The target was A-type ATP synthase subunit F, from Archaea.

Target sequence: MELAVIGKSEFVTGFRLAGISKVYETPDIPATESAVRSVLEDKSVGILVMHNDDIGNLPEVLRKNLNESVQPTVVALGGSGSGSTSLREKIKQAVGVDLWK

Starting nanobody, numbered sequentially along the chain: EVKLVESGGGLVQPGGSLRLSCAASGFTFSISHMGWYRQTPGKQRDLVADILSSGRTLYGDSVKGRFTISRDNTKNTVYLQMNSLKPEDTAVYYCAAMVIDGVPVKYWGQGTQVTVSS

Modelled complex:
């Protein structure tokens, strides 16, 4: 099972530098929708990381599907209510293991 | 040139059925995600049903159980079977394709009117 990241340049750059292989850089809503659909079909993806704002801009059908998804497990980051918890800690909380170890 | 042509719209009584078709050309249909959207005047286009390249289908809550999206990769065509139609289903229905060849681009058909009225 692999980790995938969908987001704008500033969101995904750190993941790319950390060696995450499935990074979808999405500059606009159509690109975000396309990436979401592709990840939902990708059986090798176990975790999907997205910014809360990008999830919120999706059509309701897709947004609800992501919120209920088990494979991939969706980790939503950023936006109001995100706090100061690091990305690494949020992923660890969501999946129960530290993927950077 | 990407081309999407919808057909099958029309006037139907409440409780009736319609089947929409969307003939696609100009891209590799079998690896593309297809969907049906609808729009009423003054509102944004709403995703009604999605069919992924794998055949996986997603539906909006208001149409789940009544509408069925399907695709025929040999005919490059996507369908929307609409049953138990209600007046609130009245809208222009648009076929959409998410074409991925490096950069993802969404393409739209010109739309077909569906009117549900007694």
């Amino acid at each position: 099972m692999e980790l995938a990241v969908i987001g704008k340049s500033e969101f995904v750059t750190g993941f790319r530098l950390a060696g995450i292989s499935k990074v979808y850089e999405t500059p606009d809503i159509p690109a975000t929708e396309s990436a979401v659909r592709s990840v939902l079909e990708d059986k090798s993806v176990g975790i999907l990381v997205m910014h809360n704002d990008d999830i919120g801009n999706l059509p309701e059908v897709l947004r609800k599907n992501l919120n209920e998804s088990v494979q991939p497990t969706v980790v939503a980051l950023g936006g109001s209510g995100s706090g100061s918890t690091s990305l690494r800690e949020k992923i660890k909380q969501a999946v129960g293991v530290d993927l950077w170890k | 040139e990407v081309k999407l042509v919808e057909s099958g719209g029309g006037l139907v009584q409440p409780g009736g059925s319609l089947r929409l078709s969307c003939a696609a050309s100009g891209f590799t249909f079998s690896i593309s995600h297809m969907g049906w959207y609808r729009q009423t005047p003054g509102k944004q286009r709403d995703l009604v049903a999605d069919i992924l390249s794998s055949g996986r289908t997603l539906y909006g809550d208001s149409v789940k159980g009544r509408f069925t999206i399907s695709r025929d990769n040999t005919k490059n065509t996507v369908y929307l079977q609409m049953n138990s139609l209600k007046p609130e289903d009245t809208a222009v229905y648009y076929c959409a394709a998410m074409v991925i060849d490096g950069v993802p681009v969404k393409y739209w058909g010109q739309g077909t009117q569906v009117t549900v009225s007694s």

Every structure and outcome you will meet here was computed, and no binding was measured.

## Step 1: Position 103

We began with V103P, in the binder's CDR3, and it was predicted to strengthen binding greatly. Neither valine nor proline made lasting contact with the target, so the contacts offered no explanation. Proline restricts the backbone and may have steadied the loop in a useful shape. This became the working design.

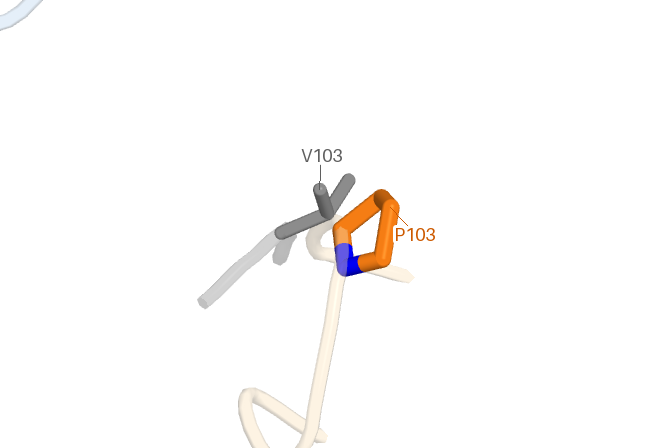
V103P, with the old side chain gray and the new one orange; target residues, blue in close-ups, were too distant to draw. The close-ups each come from a single predicted structure, whose polar contacts are dashed; the discussion ignores those that don't recur across predictions.

## Step 2: Position 59

Next came Y59R in CDR2, which reduced predicted binding. The tyrosine had only grazed the target's Val61, and the arginine did the same, leaving the cause unclear. The working design kept Tyr59.

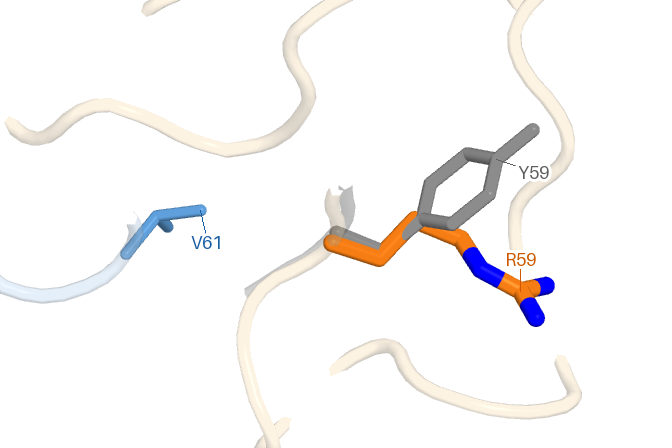
Y59R beside the target's Val61.

## Step 3: Positions 98 and 102

Two CDR3 mutations, M98D and G102Y, were together predicted to weaken binding. Met98 had rested against the target's Pro30 and Ser34. Aspartate kept Ser34, gave up Pro30 and formed a salt bridge with target Arg37, while position 102 had no stable contact before or after.

Elsewhere, binder Tyr37 gained a hydrogen bond to target Glu33, and binder Asp61 pressed against target Lys64 but neared the like-charged Glu60. Binder Ser54 lost its packing against target Glu41. So a new salt bridge did not guarantee a gain, and both mutations were dropped.

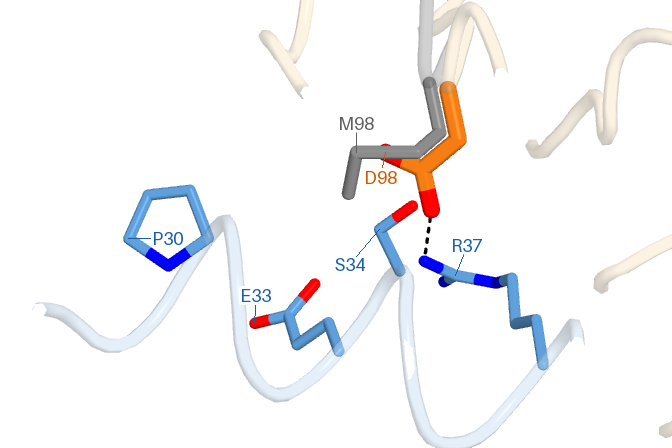
M98D with the target's Pro30, Glu33, Ser34 and Arg37.

## Step 4: Positions 33, 52, 100 and 106

With H33K, L52F, I100T and K106H, predicted binding was sharply reduced. The binder's His33 and Leu52 had both lain against target Arg37 and Glu41, Ile100 had brushed target Ser34, and Lys106 had made a salt bridge with target Glu33. The variant could not be placed reliably, so we had no new contacts to read. Lysine beside an arginine, extra bulk at 52 or loss of the charge pair could each have hurt. None was kept.

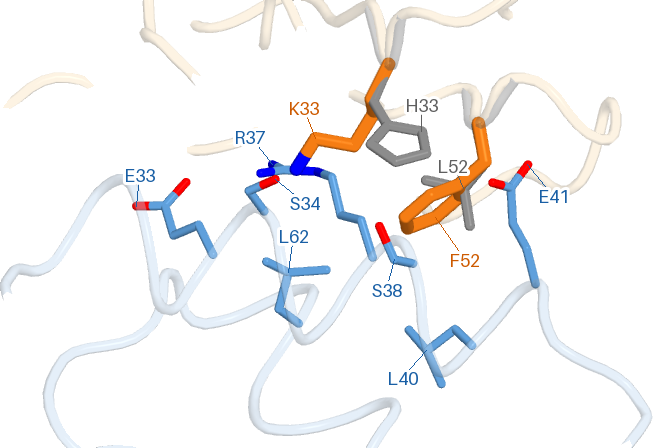
H33K and L52F laid onto the earlier pose, near target residues including Arg37 and Glu41.

## Step 5: Positions 54 and 105

Predicted binding improved with S54F and V105T. In CDR2, Phe54 gave up serine's side-chain hydrogen bond to target Glu41 but kept the backbone bond and the packing. Position 105, in CDR3, made no steady contact either way.

Now look at the neighbours: the backbones of binder Gly55 and Arg56 gained hydrogen bonds to that same glutamate, and binder His33 gained one to target Ser38. CDR2 may have settled more closely around Glu41, though neither mutation could be credited alone. Both entered the working design.

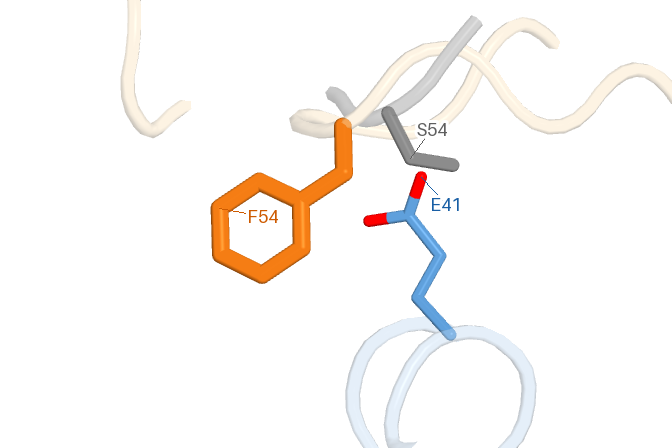
S54F beside the target's Glu41.

## Step 6: Positions 33, 53, 54 and 98

The combination of H33F, S53T, F54S and M98L was predicted to strengthen binding. In CDR1, Phe33 lost histidine's hydrogen bond to target Ser38 but lay against Ser34 as well as Arg37. Leu98 kept methionine's contacts with target Pro30 and Ser34 and added Glu33. Thr53 bonded to target Glu41 just as serine had, and the restored Ser54 recovered its side-chain bond there.

The backbone bonds gained in step 5 disappeared, as did binder Arg56's packing against target Leu40. Broader nonpolar cover of the helix may have outweighed those losses, but the contributions could not be separated. All four mutations were carried forward, alongside Pro103 and Thr105.

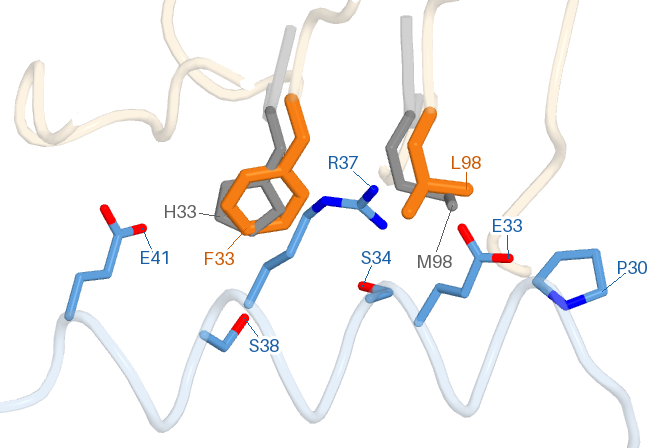
M98L and H33F with the target's Pro30, Glu33, Ser34, Arg37, Ser38 and Glu41.

## Step 7: Positions 33 and 98

Pairing F33H with L98D greatly reduced predicted binding. His33 touched target Arg37 and Glu41 and regained its bond to Ser38, but lost phenylalanine's contact with Ser34. Asp98 exchanged leucine's packing against target Pro30 and Glu33 for a hydrogen bond to Ser34 and a salt bridge to Arg37. Binder Tyr37 also bonded to that arginine.

Why might added polar bonds not help? Polar groups must shed water to pair up, and here that cost may have come on top of lost nonpolar packing. The working design stayed as it was.

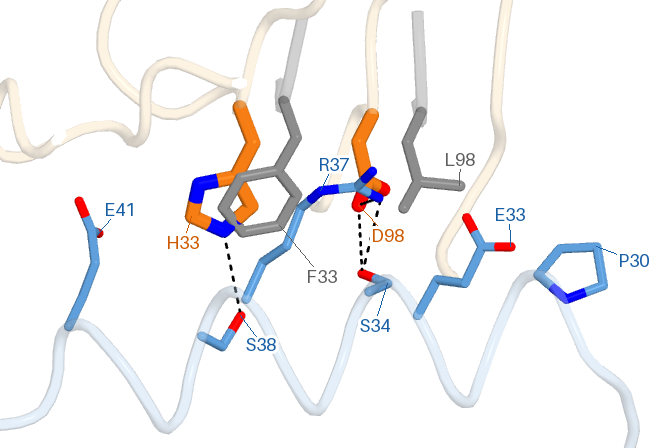
L98D and F33H among target residues including Pro30, Ser34, Arg37 and Ser38.

## Step 8: Position 53

On its own, T53D was predicted to weaken binding severely. Thr53 had held target Glu41 through both backbone and side-chain hydrogen bonds, and the variant had no dependable pose. The likely reason was that a hydroxyl donor had become a negative charge facing another negative charge. Threonine stayed.

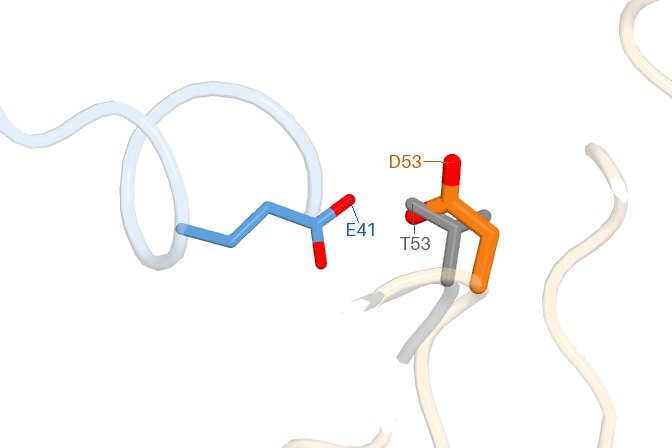
T53D superimposed on the earlier pose, beside the target's Glu41.

## Step 9: Positions 53 and 98

When T53S accompanied L98D, predicted binding was reduced. Ser53 preserved threonine's bonds to target Glu41. Asp98 again paired with target Arg37, but it sat near the like-charged Glu33 and lost leucine's packing against Pro30, Glu33 and Ser34. That pointed toward the aspartate, although it was never tested alone. Neither mutation was retained.

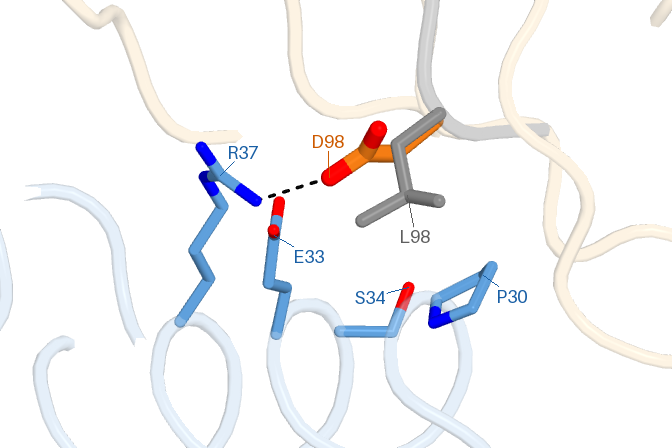
L98D with the target's Pro30, Glu33, Ser34 and Arg37.

## Step 10: Positions 56 and 106

R56I and K106L brought a large reduction in predicted binding. Arg56 in CDR2 had donated a hydrogen bond to the backbone of target Leu40, and Lys106 in CDR3 had paired with target Glu33. Hydrocarbon side chains can do neither job, which may explain why no reliable complex emerged. We could not tell which loss mattered more, and both were set aside.

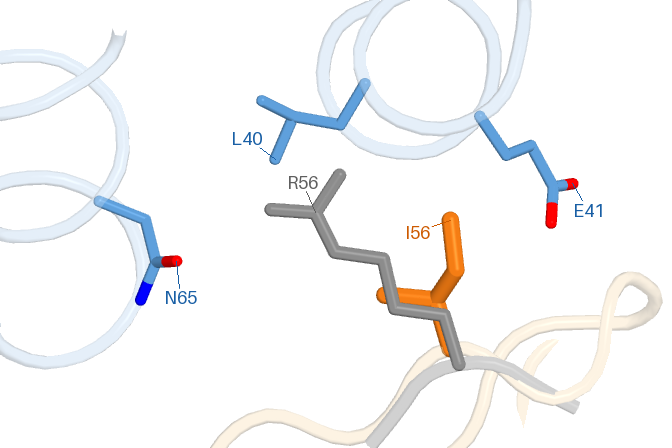
R56I laid onto the earlier pose, with the target's Leu40, Glu41 and Asn65.

## Step 11: Position 50

D50E, in CDR2, was predicted to weaken binding greatly. Notice that glutamate kept aspartate's packing and salt bridge with target Arg37. The differences lay elsewhere: binder Phe33 lost target Ser34, binder Leu58 lost target Asn65, and binder Leu98 picked up Arg37. The extra methylene may have preserved the charge pair at the price of shifting the surrounding fit. Asp50 remained.

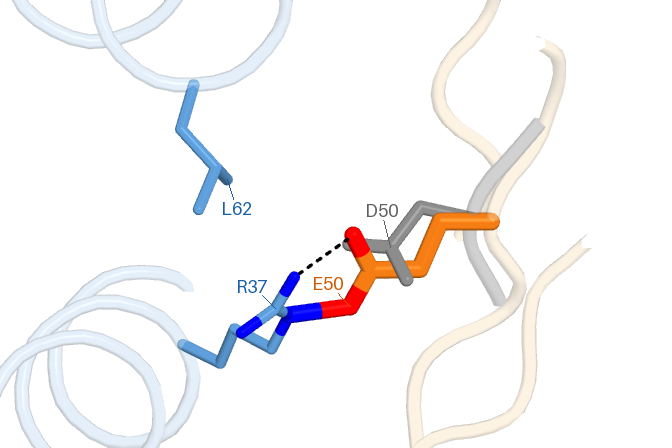
D50E with the target's Arg37 and Leu62.

## Step 12: Positions 33 and 103

Predicted binding was much reduced by F33H with P103T. Histidine kept the contact with target Arg37 but lost Ser34, while binder Leu98 gained contact with Arg37. Position 103 still had no stable partner. Poorer cover of the helix and a looser CDR3 were both plausible causes, and the pair was discarded.

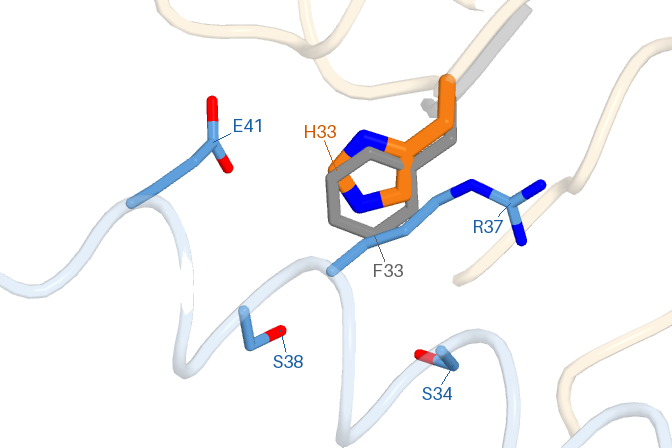
F33H with the target's Ser34, Arg37, Ser38 and Glu41.

## Step 13: Positions 33 and 104

F33H then appeared with P104Y, and this pair was predicted to weaken binding substantially. Phe33 had covered target Ser34 and Arg37, and Pro104 had fitted against target Ala31 and Ser34. The variant's placement was uncertain. Tyrosine might have crowded that spot or reshaped the loop, but its effect was entangled with the histidine's. Neither went forward.

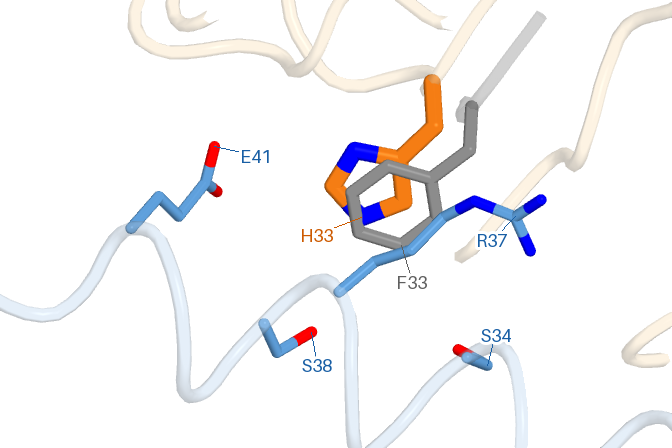
F33H near the target's Ser34, Arg37, Ser38 and Glu41.

## Step 14: Aspartate at position 33

The single mutation F33D sharply reduced predicted binding. You might have expected an acid to suit nearby target Arg37, yet no trustworthy pose was found. Aspartate lacks the broad face that phenylalanine had laid against target Ser34 and Arg37, and that surface probably mattered more than a possible charge pair. Phe33 was kept.

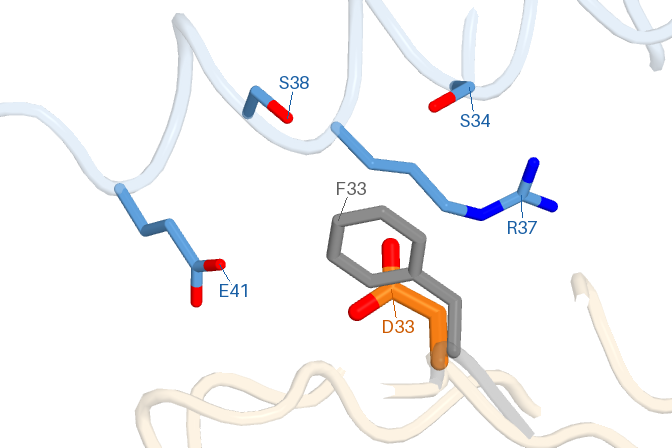
F33D placed on the earlier pose, with the target's Ser34, Arg37, Ser38 and Glu41.

## Step 15: Arginine at position 33

What about the opposite charge? F33R was also predicted to weaken binding greatly, and it too lacked a reliable pose. It removed the ring and presumably put a positive charge beside target Arg37. Taken together, these two single mutations suggested that the site preferred an uncharged packing surface. The working design did not change.

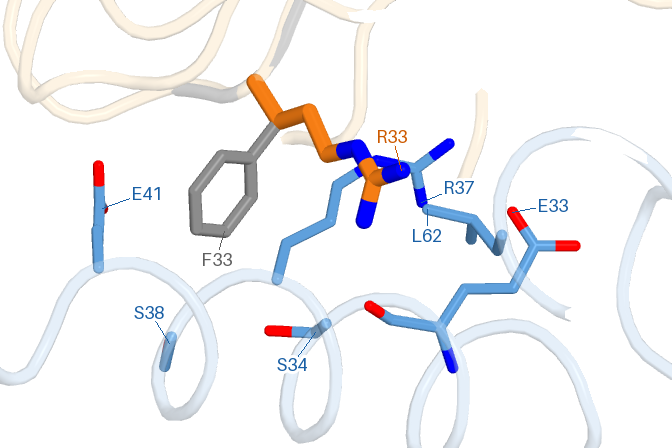
F33R laid onto the earlier pose, near target residues including Ser34, Arg37 and Glu41.

## Step 16: Positions 33, 53, 98 and 106

Together, F33H, T53S, L98Y and K106R left predicted binding greatly reduced. His33 traded packing against target Ser34 for a bond to Ser38. Tyr98 lost target Pro30 and Glu33, instead touching and hydrogen bonding to Arg37. Ser53 kept the bonds to target Glu41, and Arg106 kept the salt bridge to target Glu33 while reaching Pro30.

Binder Pro104 also lost contact with target Ser34. Since the polar anchors survived, disturbed packing around that serine was a reasonable suspect, though no single mutation could be blamed. All were dropped.

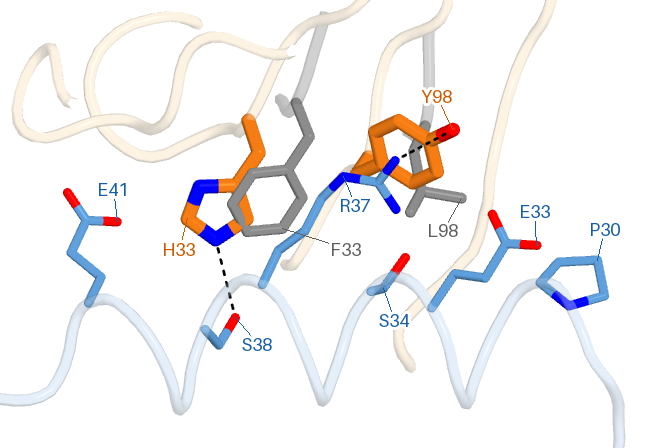
L98Y and F33H among target residues including Pro30, Glu33, Ser34 and Arg37.

## Step 17: Position 52

L52V, in CDR2, was predicted to weaken binding severely. Leu52 had spanned target Arg37 and Glu41, and with valine the binder could not be positioned with confidence. Valine is also nonpolar, but it is shorter and branches closer to the backbone, so reach and shape probably mattered here. Leucine stayed.

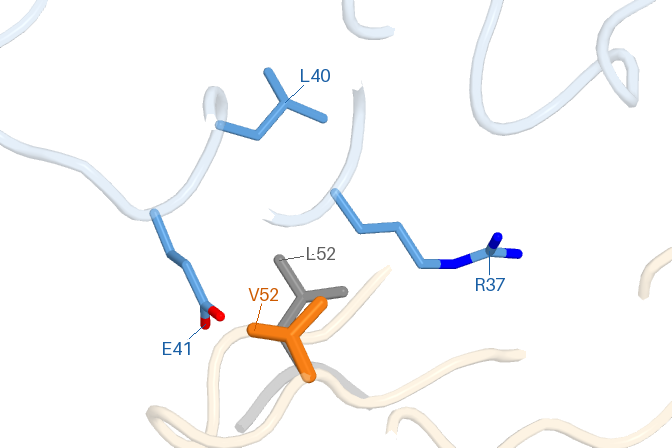
L52V superimposed on the earlier pose, with the target's Arg37, Leu40 and Glu41.

## Step 18: Positions 33, 52, 53 and 106

With F33R, L52V, T53L and K106F, predicted binding was heavily reduced, and no dependable pose emerged. The first two mutations, at residues that had flanked target Arg37, had each been damaging alone. Leu53 also removed the hydroxyl that had bonded to target Glu41, and Phe106 the charge that had paired with target Glu33, though their added cost was unknown. The set was discarded.

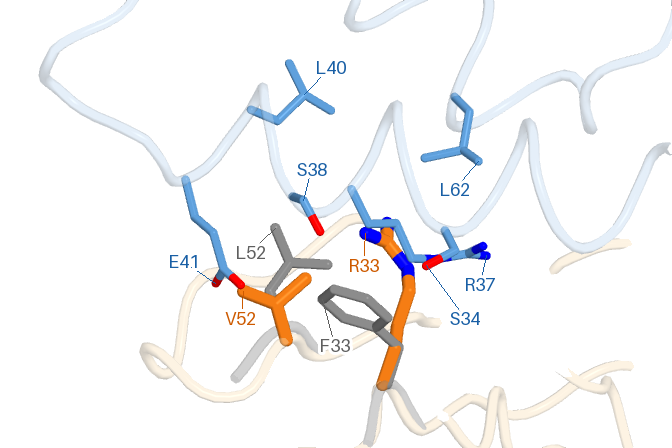
F33R and L52V laid onto the earlier pose, near target residues including Ser34, Arg37 and Glu41.

## What the predictions favored

The best design overall was the one from step 6. It carried H33F, S53T, M98L, V103P and V105T, its interface was modelled with confidence, and its predicted binding was greatly improved over the start.

Final sequence: EVKLVESGGGLVQPGGSLRLSCAASGFTFSISFMGWYRQTPGKQRDLVADILTSGRTLYGDSVKGRFTISRDNTKNTVYLQMNSLKPEDTAVYYCAALVIDGPPTKYWGQGTQVTVSS

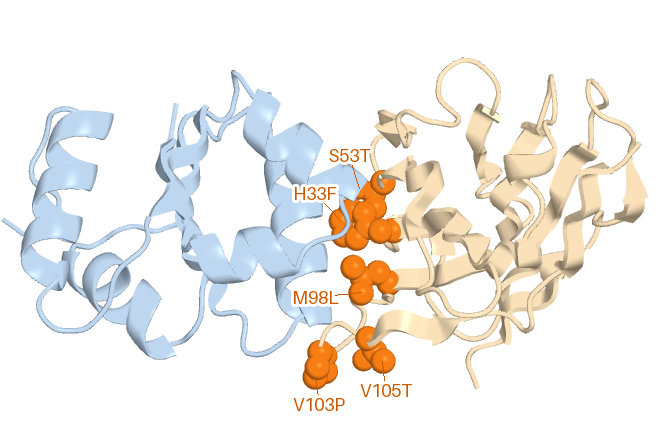
The whole final complex, with the target pale blue, the binder pale orange and the side chains that differ from the start as orange spheres.

So what should you take away? The predictions favored uncharged packing along the target's helical face from Pro30 to Glu41. On the binder, that meant an aromatic Phe33 over target Ser34 and Arg37, leucine's reach at 52, a nonpolar Leu98 by target Pro30, and a compact Pro104 by target Ala31. Proline at 103 helped without steady contact, perhaps by shaping CDR3.

Around that packing, they favored well-placed polar partners: a short acid at binder position 50 for target Arg37, small hydroxyl side chains at 53 and 54 for target Glu41, Arg56 for the backbone of target Leu40, and a positive charge at 106 for target Glu33. Position 54 also accommodated phenylalanine, and the evidence for 54, 56, 98, 104 and 106 came only from combined mutations. Binder Leu47 against target Pro59 and Val61, Leu58 against target Asn65, and Asp61 paired with target Lys64 completed the interface but were never varied.

The predictions disfavored either charge at binder position 33, an acid at 53, a longer acid at 50, valine at 52 and arginine at 59. They also repeatedly went against variants that gave up nonpolar packing at 98 for another polar bond to the target's Arg37.